# Antibody Fv substitutions against a Streptomyces acyl carrier protein

Target, acyl carrier protein from Streptomyces: MSEITVTTGSQTLDKEELRLLVADILDLDPAEVTDEAHFVDDLDVDSLMALEIAVRLEREYEVKLAEPELASVTSLQSTHALLQDKLQEKA

Starting Fv, numbered sequentially along each chain: VH: EVQLVESGGGLIQPGGSLRLSCAASGFTISYKVMSWVRQAPGKGLEWVSVIYLTGKTYYADSVKGRFTISRDNSKNTLYLQMSSLRAEDTAVYYCARDRVFYFNYWGQGTMVTVSS VL: DIQMTQSPFTLSASVGDRVTITCRASQSVYNRVNWYQQKPGKAPKLLIYAASTLQSGVPSRFSGSESGTDFTLTISSLQPEDFATYYCQQSASYPYTFGQGTKVEIK

A model of the two together, with the target as the first chain:
Amino acid sequence: MSEITVTTGSQTLDKEELRLLVADILDLDPAEVTDEAHFVDDLDVDSLMALEIAVRLEREYEVKLAEPELASVTSLQSTHALLQDKLQEKA
Amino acid sequence: EVQLVESGGGLIQPGGSLRLSCAASGFTISYKVMSWVRQAPGKGLEWVSVIYLTGKTYYADSVKGRFTISRDNSKNTLYLQMSSLRAEDTAVYYCARDRVFYFNYWGQGTMVTVSS
Amino acid sequence: DIQMTQSPFTLSASVGDRVTITCRASQSVYNRVNWYQQKPGKAPKLLIYAASTLQSGVPSRFSGSESGTDFTLTISSLQPEDFATYYCQQSASYPYTFGQGTKVEIK
Repeated sequence: MSEITVTTGSQTLDKEELRLLVADILDLDPAEVTDEAHFVDDLDVDSLMALEIAVRLEREYEVKLAEPELASVTSLQSTHALLQDKLQEKA
Repeated sequence: EVQLVESGGGLIQPGGSLRLSCAASGFTISYKVMSWVRQAPGKGLEWVSVIYLTGKTYYADSVKGRFTISRDNSKNTLYLQMSSLRAEDTAVYYCARDRVFYFNYWGQGTMVTVSS
Repeated sequence: DIQMTQSPFTLSASVGDRVTITCRASQSVYNRVNWYQQKPGKAPKLLIYAASTLQSGVPSRFSGSESGTDFTLTISSLQPEDFATYYCQQSASYPYTFGQGTKVEIK
């Protein structure tokens, strides 16, 4: 029996898991972290909280987020898209 | 309103095993970062272990391979399974809500004494 | 591991005194230094995080500052409830490490 020659990894990031994570960091009810709510404008995220989000994501998902990539950490939806790309790169 | 209550401490012989519990109320631990921190009698604080929402864990070198952090979401409870206990593990063990960069809520601690 | 060297180990002071406690990190930790207060038989309590940010509910007489790898906790006018042991802690990298503590005692 021949060995399987293709190893493919596709990590699909659970958006609801990410919602819980962001809500925890912001001390919000998960329902308040809607897909499109802007972290700064709608949820009052400041620079310290933004860094907390970034480091928490790096440690949870074992990814590195460069400074230009942090510009995409502006909503649940954009953060999910960023992490999905990072997890596919890692795989 | 946030409360953390540790239990399960006691006197145990070297080489023994013990499971500590930390019952949480006022928040759901299943998506929180939670840590154990210990303090030997008359000594300073030492971080022991952390668990993240995804189940990712980290351990201090002094406890790796002997201690396991875990949680039971249905009971809203954090655990520390300790095995191969040594005299130097004698300490008050605190659980803490970990905001990644700081510990904003602490339990009152449970004492573990490892002695012959 | 990052070492946090705290000084002094013991400090005698009177009510109303300005108290300063210092902590030096063995390498850069940015602003990832926290300060905790612990009274005998009690759990530590967070006072300051991110070097200078006051935790909610903590009196304004407490403040923190940083200069390079040196970090300072200041109590502007010591109160009777402030006699306790104080710990600095870095959270820049695992393992998180604490200073050895400063016991503030009544003079």

All structures and binding effects here were computed, and only experiments could confirm them.

## 1. Heavy R99L + heavy F101E + light R32F

Heavy Arg99 formed salt bridges with target Asp27 and Glu52 and hydrogen-bonded to the Ile25 backbone. Heavy Phe101 packed against target Leu51, Glu52 and Val55, and light Arg32 against Leu51. The mutant came out far behind the starting design in the prediction. No reliable pose emerged. Removing a positive charge and adding a negative one near acidic target residues may have contributed.

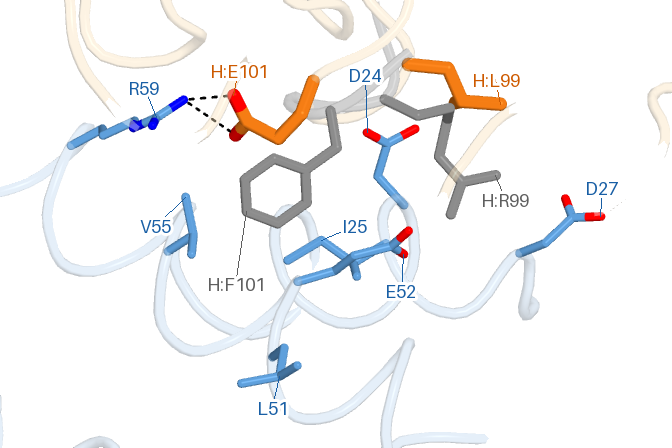
Heavy F101E and R99L near target Asp27, Leu51, Glu52 and Val55, with old side chains gray, new ones orange and target residues blue. The close-ups each come from a single predicted structure, whose polar contacts are dashed; the text goes by what most predictions agree on, which may be fewer bonds.

## 2. Heavy V33A + heavy F101S + light A92F

Heavy Val33 rested on target Arg56, heavy Phe101 covered Leu51, Glu52 and Val55, and light Ala92 grazed Arg59. This mutant was a poorer predicted binder. Light Phe92 made a backbone hydrogen bond to target Arg59, but heavy Ala33 and Ser101 scarcely reached the target, suggesting that lost packing outweighed the gain.

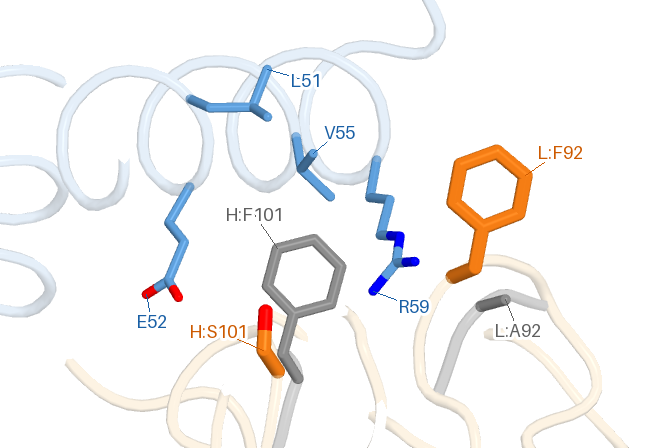
Heavy F101S and light A92F with target Leu51, Glu52, Val55 and Arg59.

## 3. Light R32F

Light Arg32, in CDR-L1, lay against target Leu51. The substitution was predicted to be beneficial, and the mutant became the incumbent. Phenylalanine kept that contact and probably suited the leucine better than a charged side chain had. Elsewhere, heavy Tyr58 gained packing on target Arg59, while heavy Arg99 lost its salt bridge to Asp27.

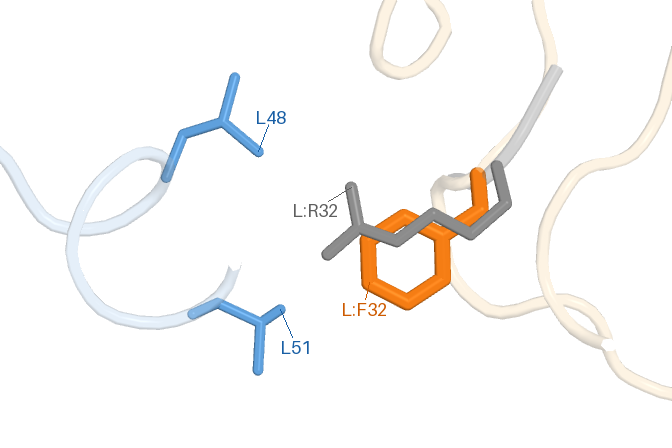
Light R32F with target Leu48 and Leu51.

## 4. Heavy Y52V + light Y94F

Heavy Tyr52 spanned target Arg56, Arg59 and Glu60, and light Tyr94 also leaned on Arg59. The pair was expected to hurt binding severely. The mutant could not be placed with confidence, so no contacts explained the loss, and neither substitution could be singled out.

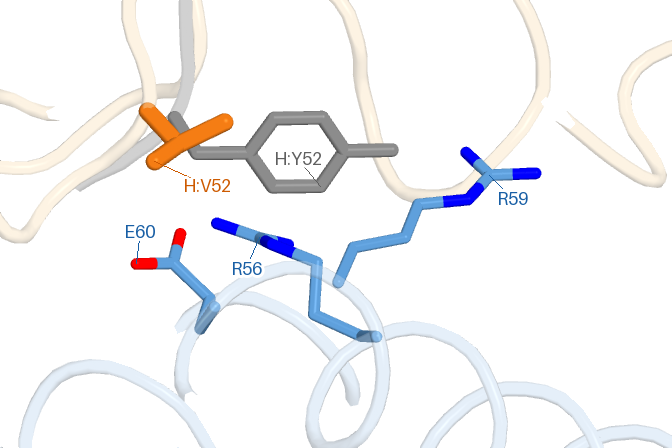
Heavy Y52V with target Arg56, Arg59 and Glu60.

## 5. Heavy K56A + heavy V100N + light Y94F

Heavy Lys56 formed a salt bridge with target Glu62, heavy Val100 packed on Arg56, and light Tyr94 on Arg59. The mutant came out ahead in the prediction and replaced the incumbent. Heavy Asn100, in CDR-H3, hydrogen-bonded to target Arg56 and the Ile25 backbone, which valine's side chain could not do. Heavy Ala56 and light Phe94 retained their packing, and CDR-L1 gained contacts with target Leu48, Leu51 and Glu52. These gains plausibly offset the lost salt bridge and some CDR-H1 packing, though no substitution was isolated.

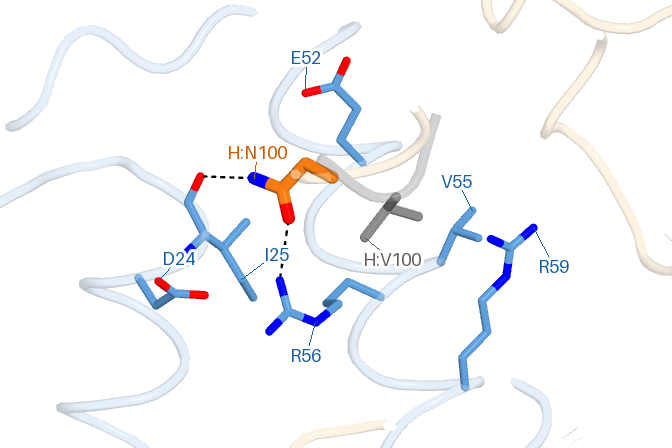
Heavy V100N with target Ile25, Glu52, Arg56 and Arg59.

## 6. Heavy Y52R

Heavy Tyr52, in CDR-H2, lay across target Arg56, Arg59 and Glu60 and hydrogen-bonded to Arg59. Arginine was predicted to be strongly deleterious. No dependable pose was found, possibly because the new positive charge was repelled by the two target arginines.

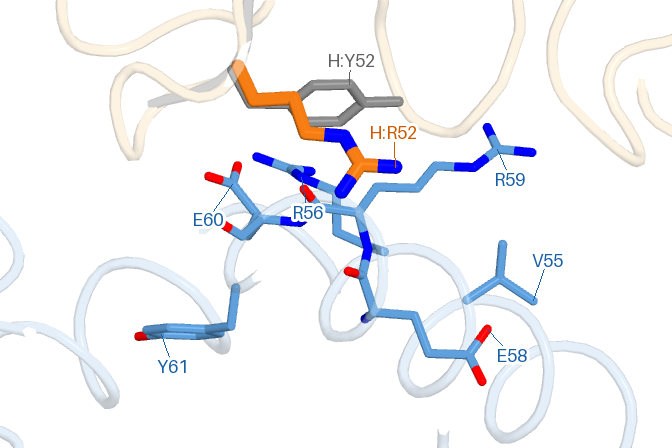
Heavy Y52R, overlaid on the earlier design's pose, with target Arg56, Arg59 and Glu60.

## 7. Heavy F101Y + light F32Y

Heavy Phe101 contacted target Glu52, Val55 and Arg59, while light Phe32 contacted Leu51 and Glu52. Adding a hydroxyl to each ring gave a much poorer predicted binder. Heavy Tyr101 hydrogen-bonded to the target Arg56 backbone but left Glu52. Light Tyr32 made only glancing contacts, and light Tyr30 lost target Leu51. One or both hydroxyls apparently disturbed packing along this partly hydrophobic helix face.

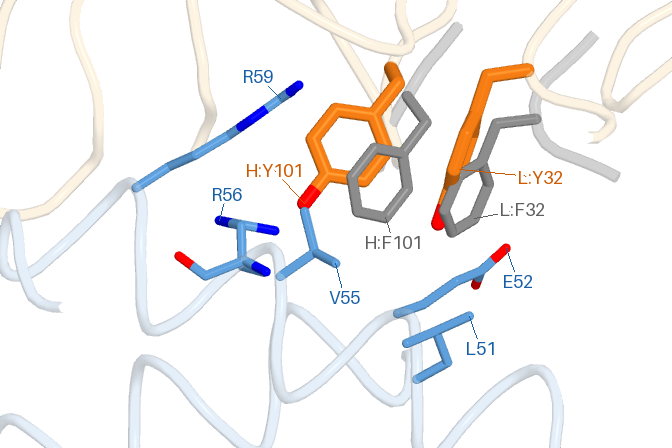
Heavy F101Y and light F32Y with target Leu51, Glu52, Val55, Arg56 and Arg59.

## 8. Heavy T54G + light F94Y

Heavy Thr54 packed against target Val6, Glu60 and Tyr61 and hydrogen-bonded to Glu60 through both side chain and backbone. Light Phe94 rested on target Arg59. The prediction put this mutant far behind. Heavy Gly54 kept only its backbone bond to target Glu60, whereas light Tyr94 preserved its packing, making the missing threonine side chain the likelier cause.

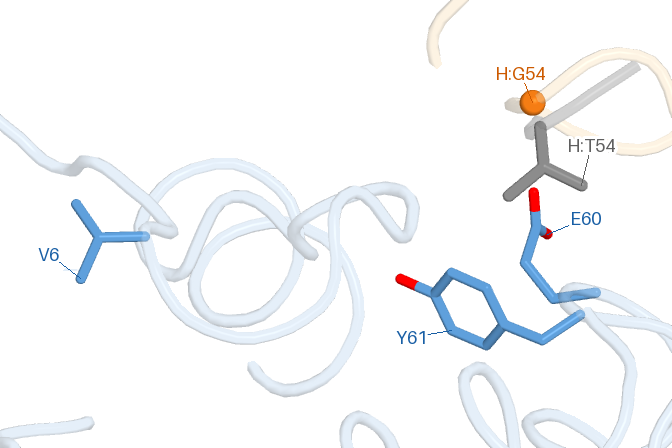
Heavy T54G with target Val6, Glu60 and Tyr61.

## 9. Heavy T28D + light N31G

Heavy Thr28 had no persistent target contact, and light Asn31 packed against target Leu48. These substitutions were expected to hurt binding. Neither new residue engaged the target steadily. Losing the Leu48 contact or making CDR-L1 more flexible could have been responsible, although an effect of the added charge was not excluded.

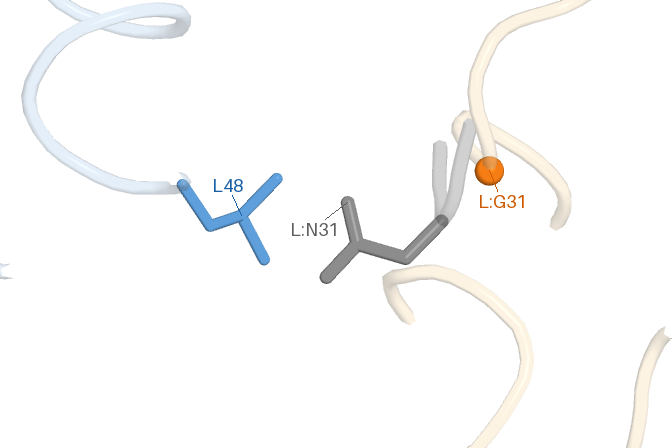
Light N31G with target Leu48.

## 10. Heavy S30N + heavy R99Y

Heavy Ser30 touched target Glu3, while heavy Arg99 formed a salt bridge with Asp27 and a hydrogen bond to the Asp24 backbone. Predicted binding was poorer than the incumbent's. Heavy Asn30 only brushed target Glu3, and heavy Tyr99 offered a hydrogen bond to Asp27, probably an inadequate replacement for charge pairing.

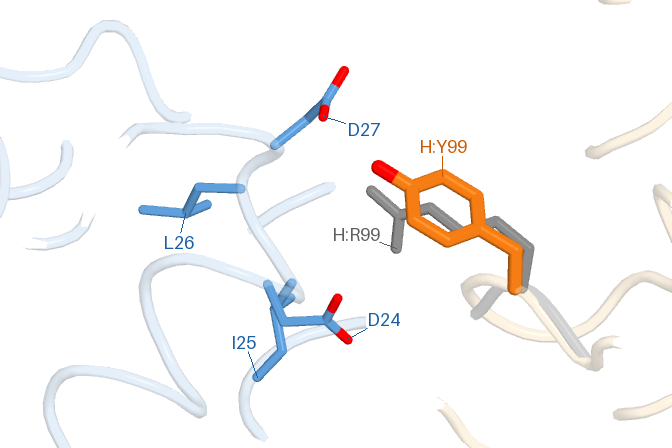
Heavy R99Y with target Asp24, Ile25, Leu26 and Asp27.

## 11. Heavy Y58L

Heavy Tyr58 packed on target Arg59 and hydrogen-bonded to its backbone. Leucine came out far behind in the prediction. It held no stable target contact, presumably because it lacked both the ring's reach and the hydroxyl.

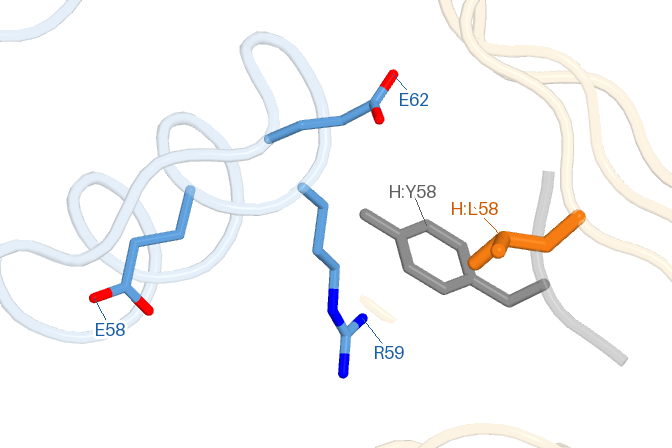
Heavy Y58L with target Glu58, Arg59 and Glu62.

## 12. Heavy L53F + heavy T54P

Heavy Leu53 contacted target Leu21, heavy Thr54 contacted Val6, Glu60 and Tyr61, and both hydrogen-bonded to Glu60. The combination was predicted to be highly deleterious. Heavy Phe53 kept its backbone bond but shifted to target Glu17, heavy Pro54 merely packed on Glu60, and several CDR-L1 contacts disappeared. Proline has neither a hydroxyl nor a backbone NH, which likely accounted for part of the loss.

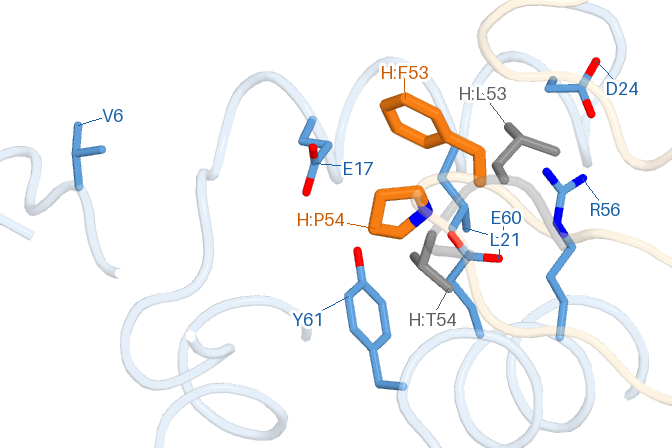
Heavy T54P and L53F with target Val6, Glu17, Leu21, Glu60 and Tyr61.

## 13. Heavy Y52V + heavy D98E

Heavy Tyr52 covered target Arg56, Arg59 and Glu60, with a hydrogen bond to Arg59, while heavy Asp98 had no lasting contact. The mutant was a better predicted binder and became the incumbent. Heavy Val52 packed only on target Glu60, heavy Glu98 grazed Arg59, and light Tyr96 gained packing on Arg59. Heavy Lys32 lost its salt bridge to target Asp24. The contacts did not clearly explain the gain, though the longer acid may have complemented target Arg59. Y52V had fared badly in mutant 4, so its effect appeared to depend on the accompanying substitutions.

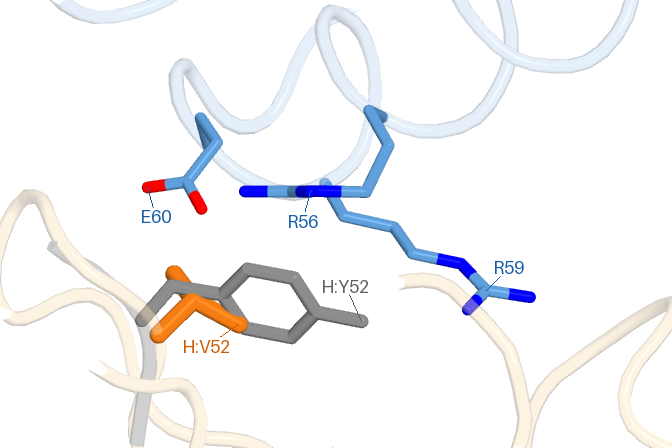
Heavy Y52V with target Arg56, Arg59 and Glu60.

## 14. Light A92H + light S93N

Light Ala92 hydrogen-bonded through its backbone to target Arg59, which light Ser93 just brushed. The pair was predicted to be neutral, and the incumbent stayed. Both contacts persisted, consistent with these CDR-L3 side chains contributing little.

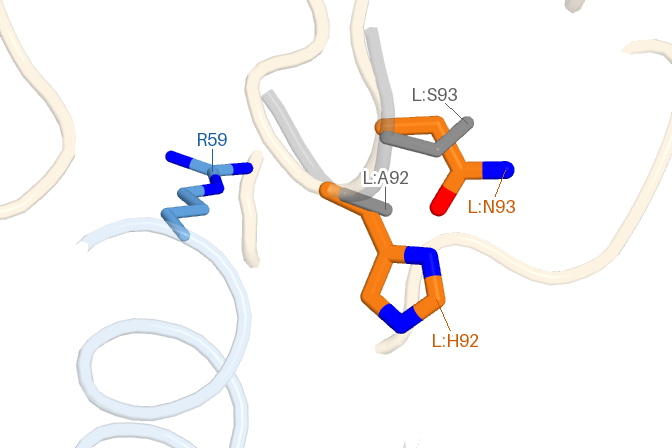
Light A92H and S93N with target Arg59.

## 15. Heavy R99L + heavy N100T

Heavy Arg99 engaged target Asp24 by a salt bridge and a hydrogen bond to its backbone, despite lying near the like-charged Arg56. Heavy Asn100 hydrogen-bonded to target Arg56 and the Ile25 backbone. This mutant was a far poorer predicted binder. Heavy Leu99 lost steady contact and heavy Thr100 hardly reached target Glu52 and Arg56, so CDR-H3 had probably lost its polar anchoring.

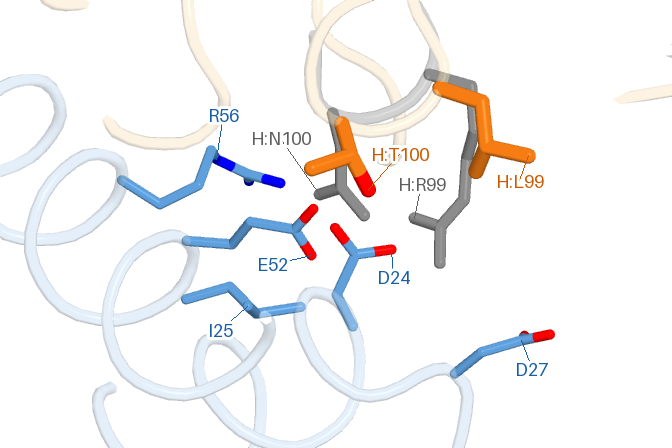
Heavy R99L and N100T with target Asp24, Ile25, Asp27, Glu52 and Arg56.

## Final design and target preferences

Mutant 13 was the best design, far ahead of the start in the prediction and with a confidently modelled interface. It carried heavy Y52V + K56A + D98E + V100N and light R32F + Y94F.

Final sequence: VH: EVQLVESGGGLIQPGGSLRLSCAASGFTISYKVMSWVRQAPGKGLEWVSVIVLTGATYYADSVKGRFTISRDNSKNTLYLQMSSLRAEDTAVYYCARERNFYFNYWGQGTMVTVSS VL: DIQMTQSPFTLSASVGDRVTITCRASQSVYNFVNWYQQKPGKAPKLLIYAASTLQSGVPSRFSGSESGTDFTLTISSLQPEDFATYYCQQSASFPYTFGQGTKVEIK

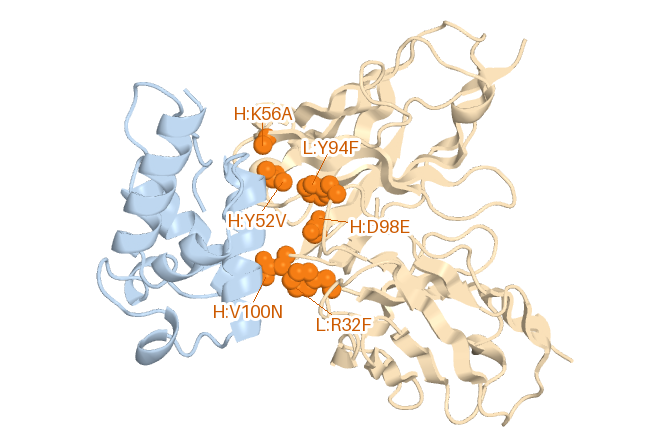
The final complex, with the target pale blue, the binder pale orange and side chains that differ from the start shown as orange spheres.

Around target Arg59, the predictions favored aromatic packing from heavy Tyr58 and light Phe94 and Tyr96, supported by hydrogen bonds, including those from the CDR-L3 backbone. Target Glu60 was best served by a small side chain able both to pack and to hydrogen-bond, heavy Thr54. The patch around target Asp24, Ile25 and Arg56 favored a positive charge at heavy 99 and an amide at heavy 100. Along target Leu48 to Val55, the preference was for phenylalanine at light 32 and heavy 101, with light Asn31 covering Leu48.

The predictions argued against arginine at heavy 52 and leucine at heavy 58. On the evidence of combined substitutions, they also disfavored glycine or proline at heavy 54, uncharged residues at heavy 99, small or acidic residues at heavy 101, and tyrosines at heavy 101 and light 32 together.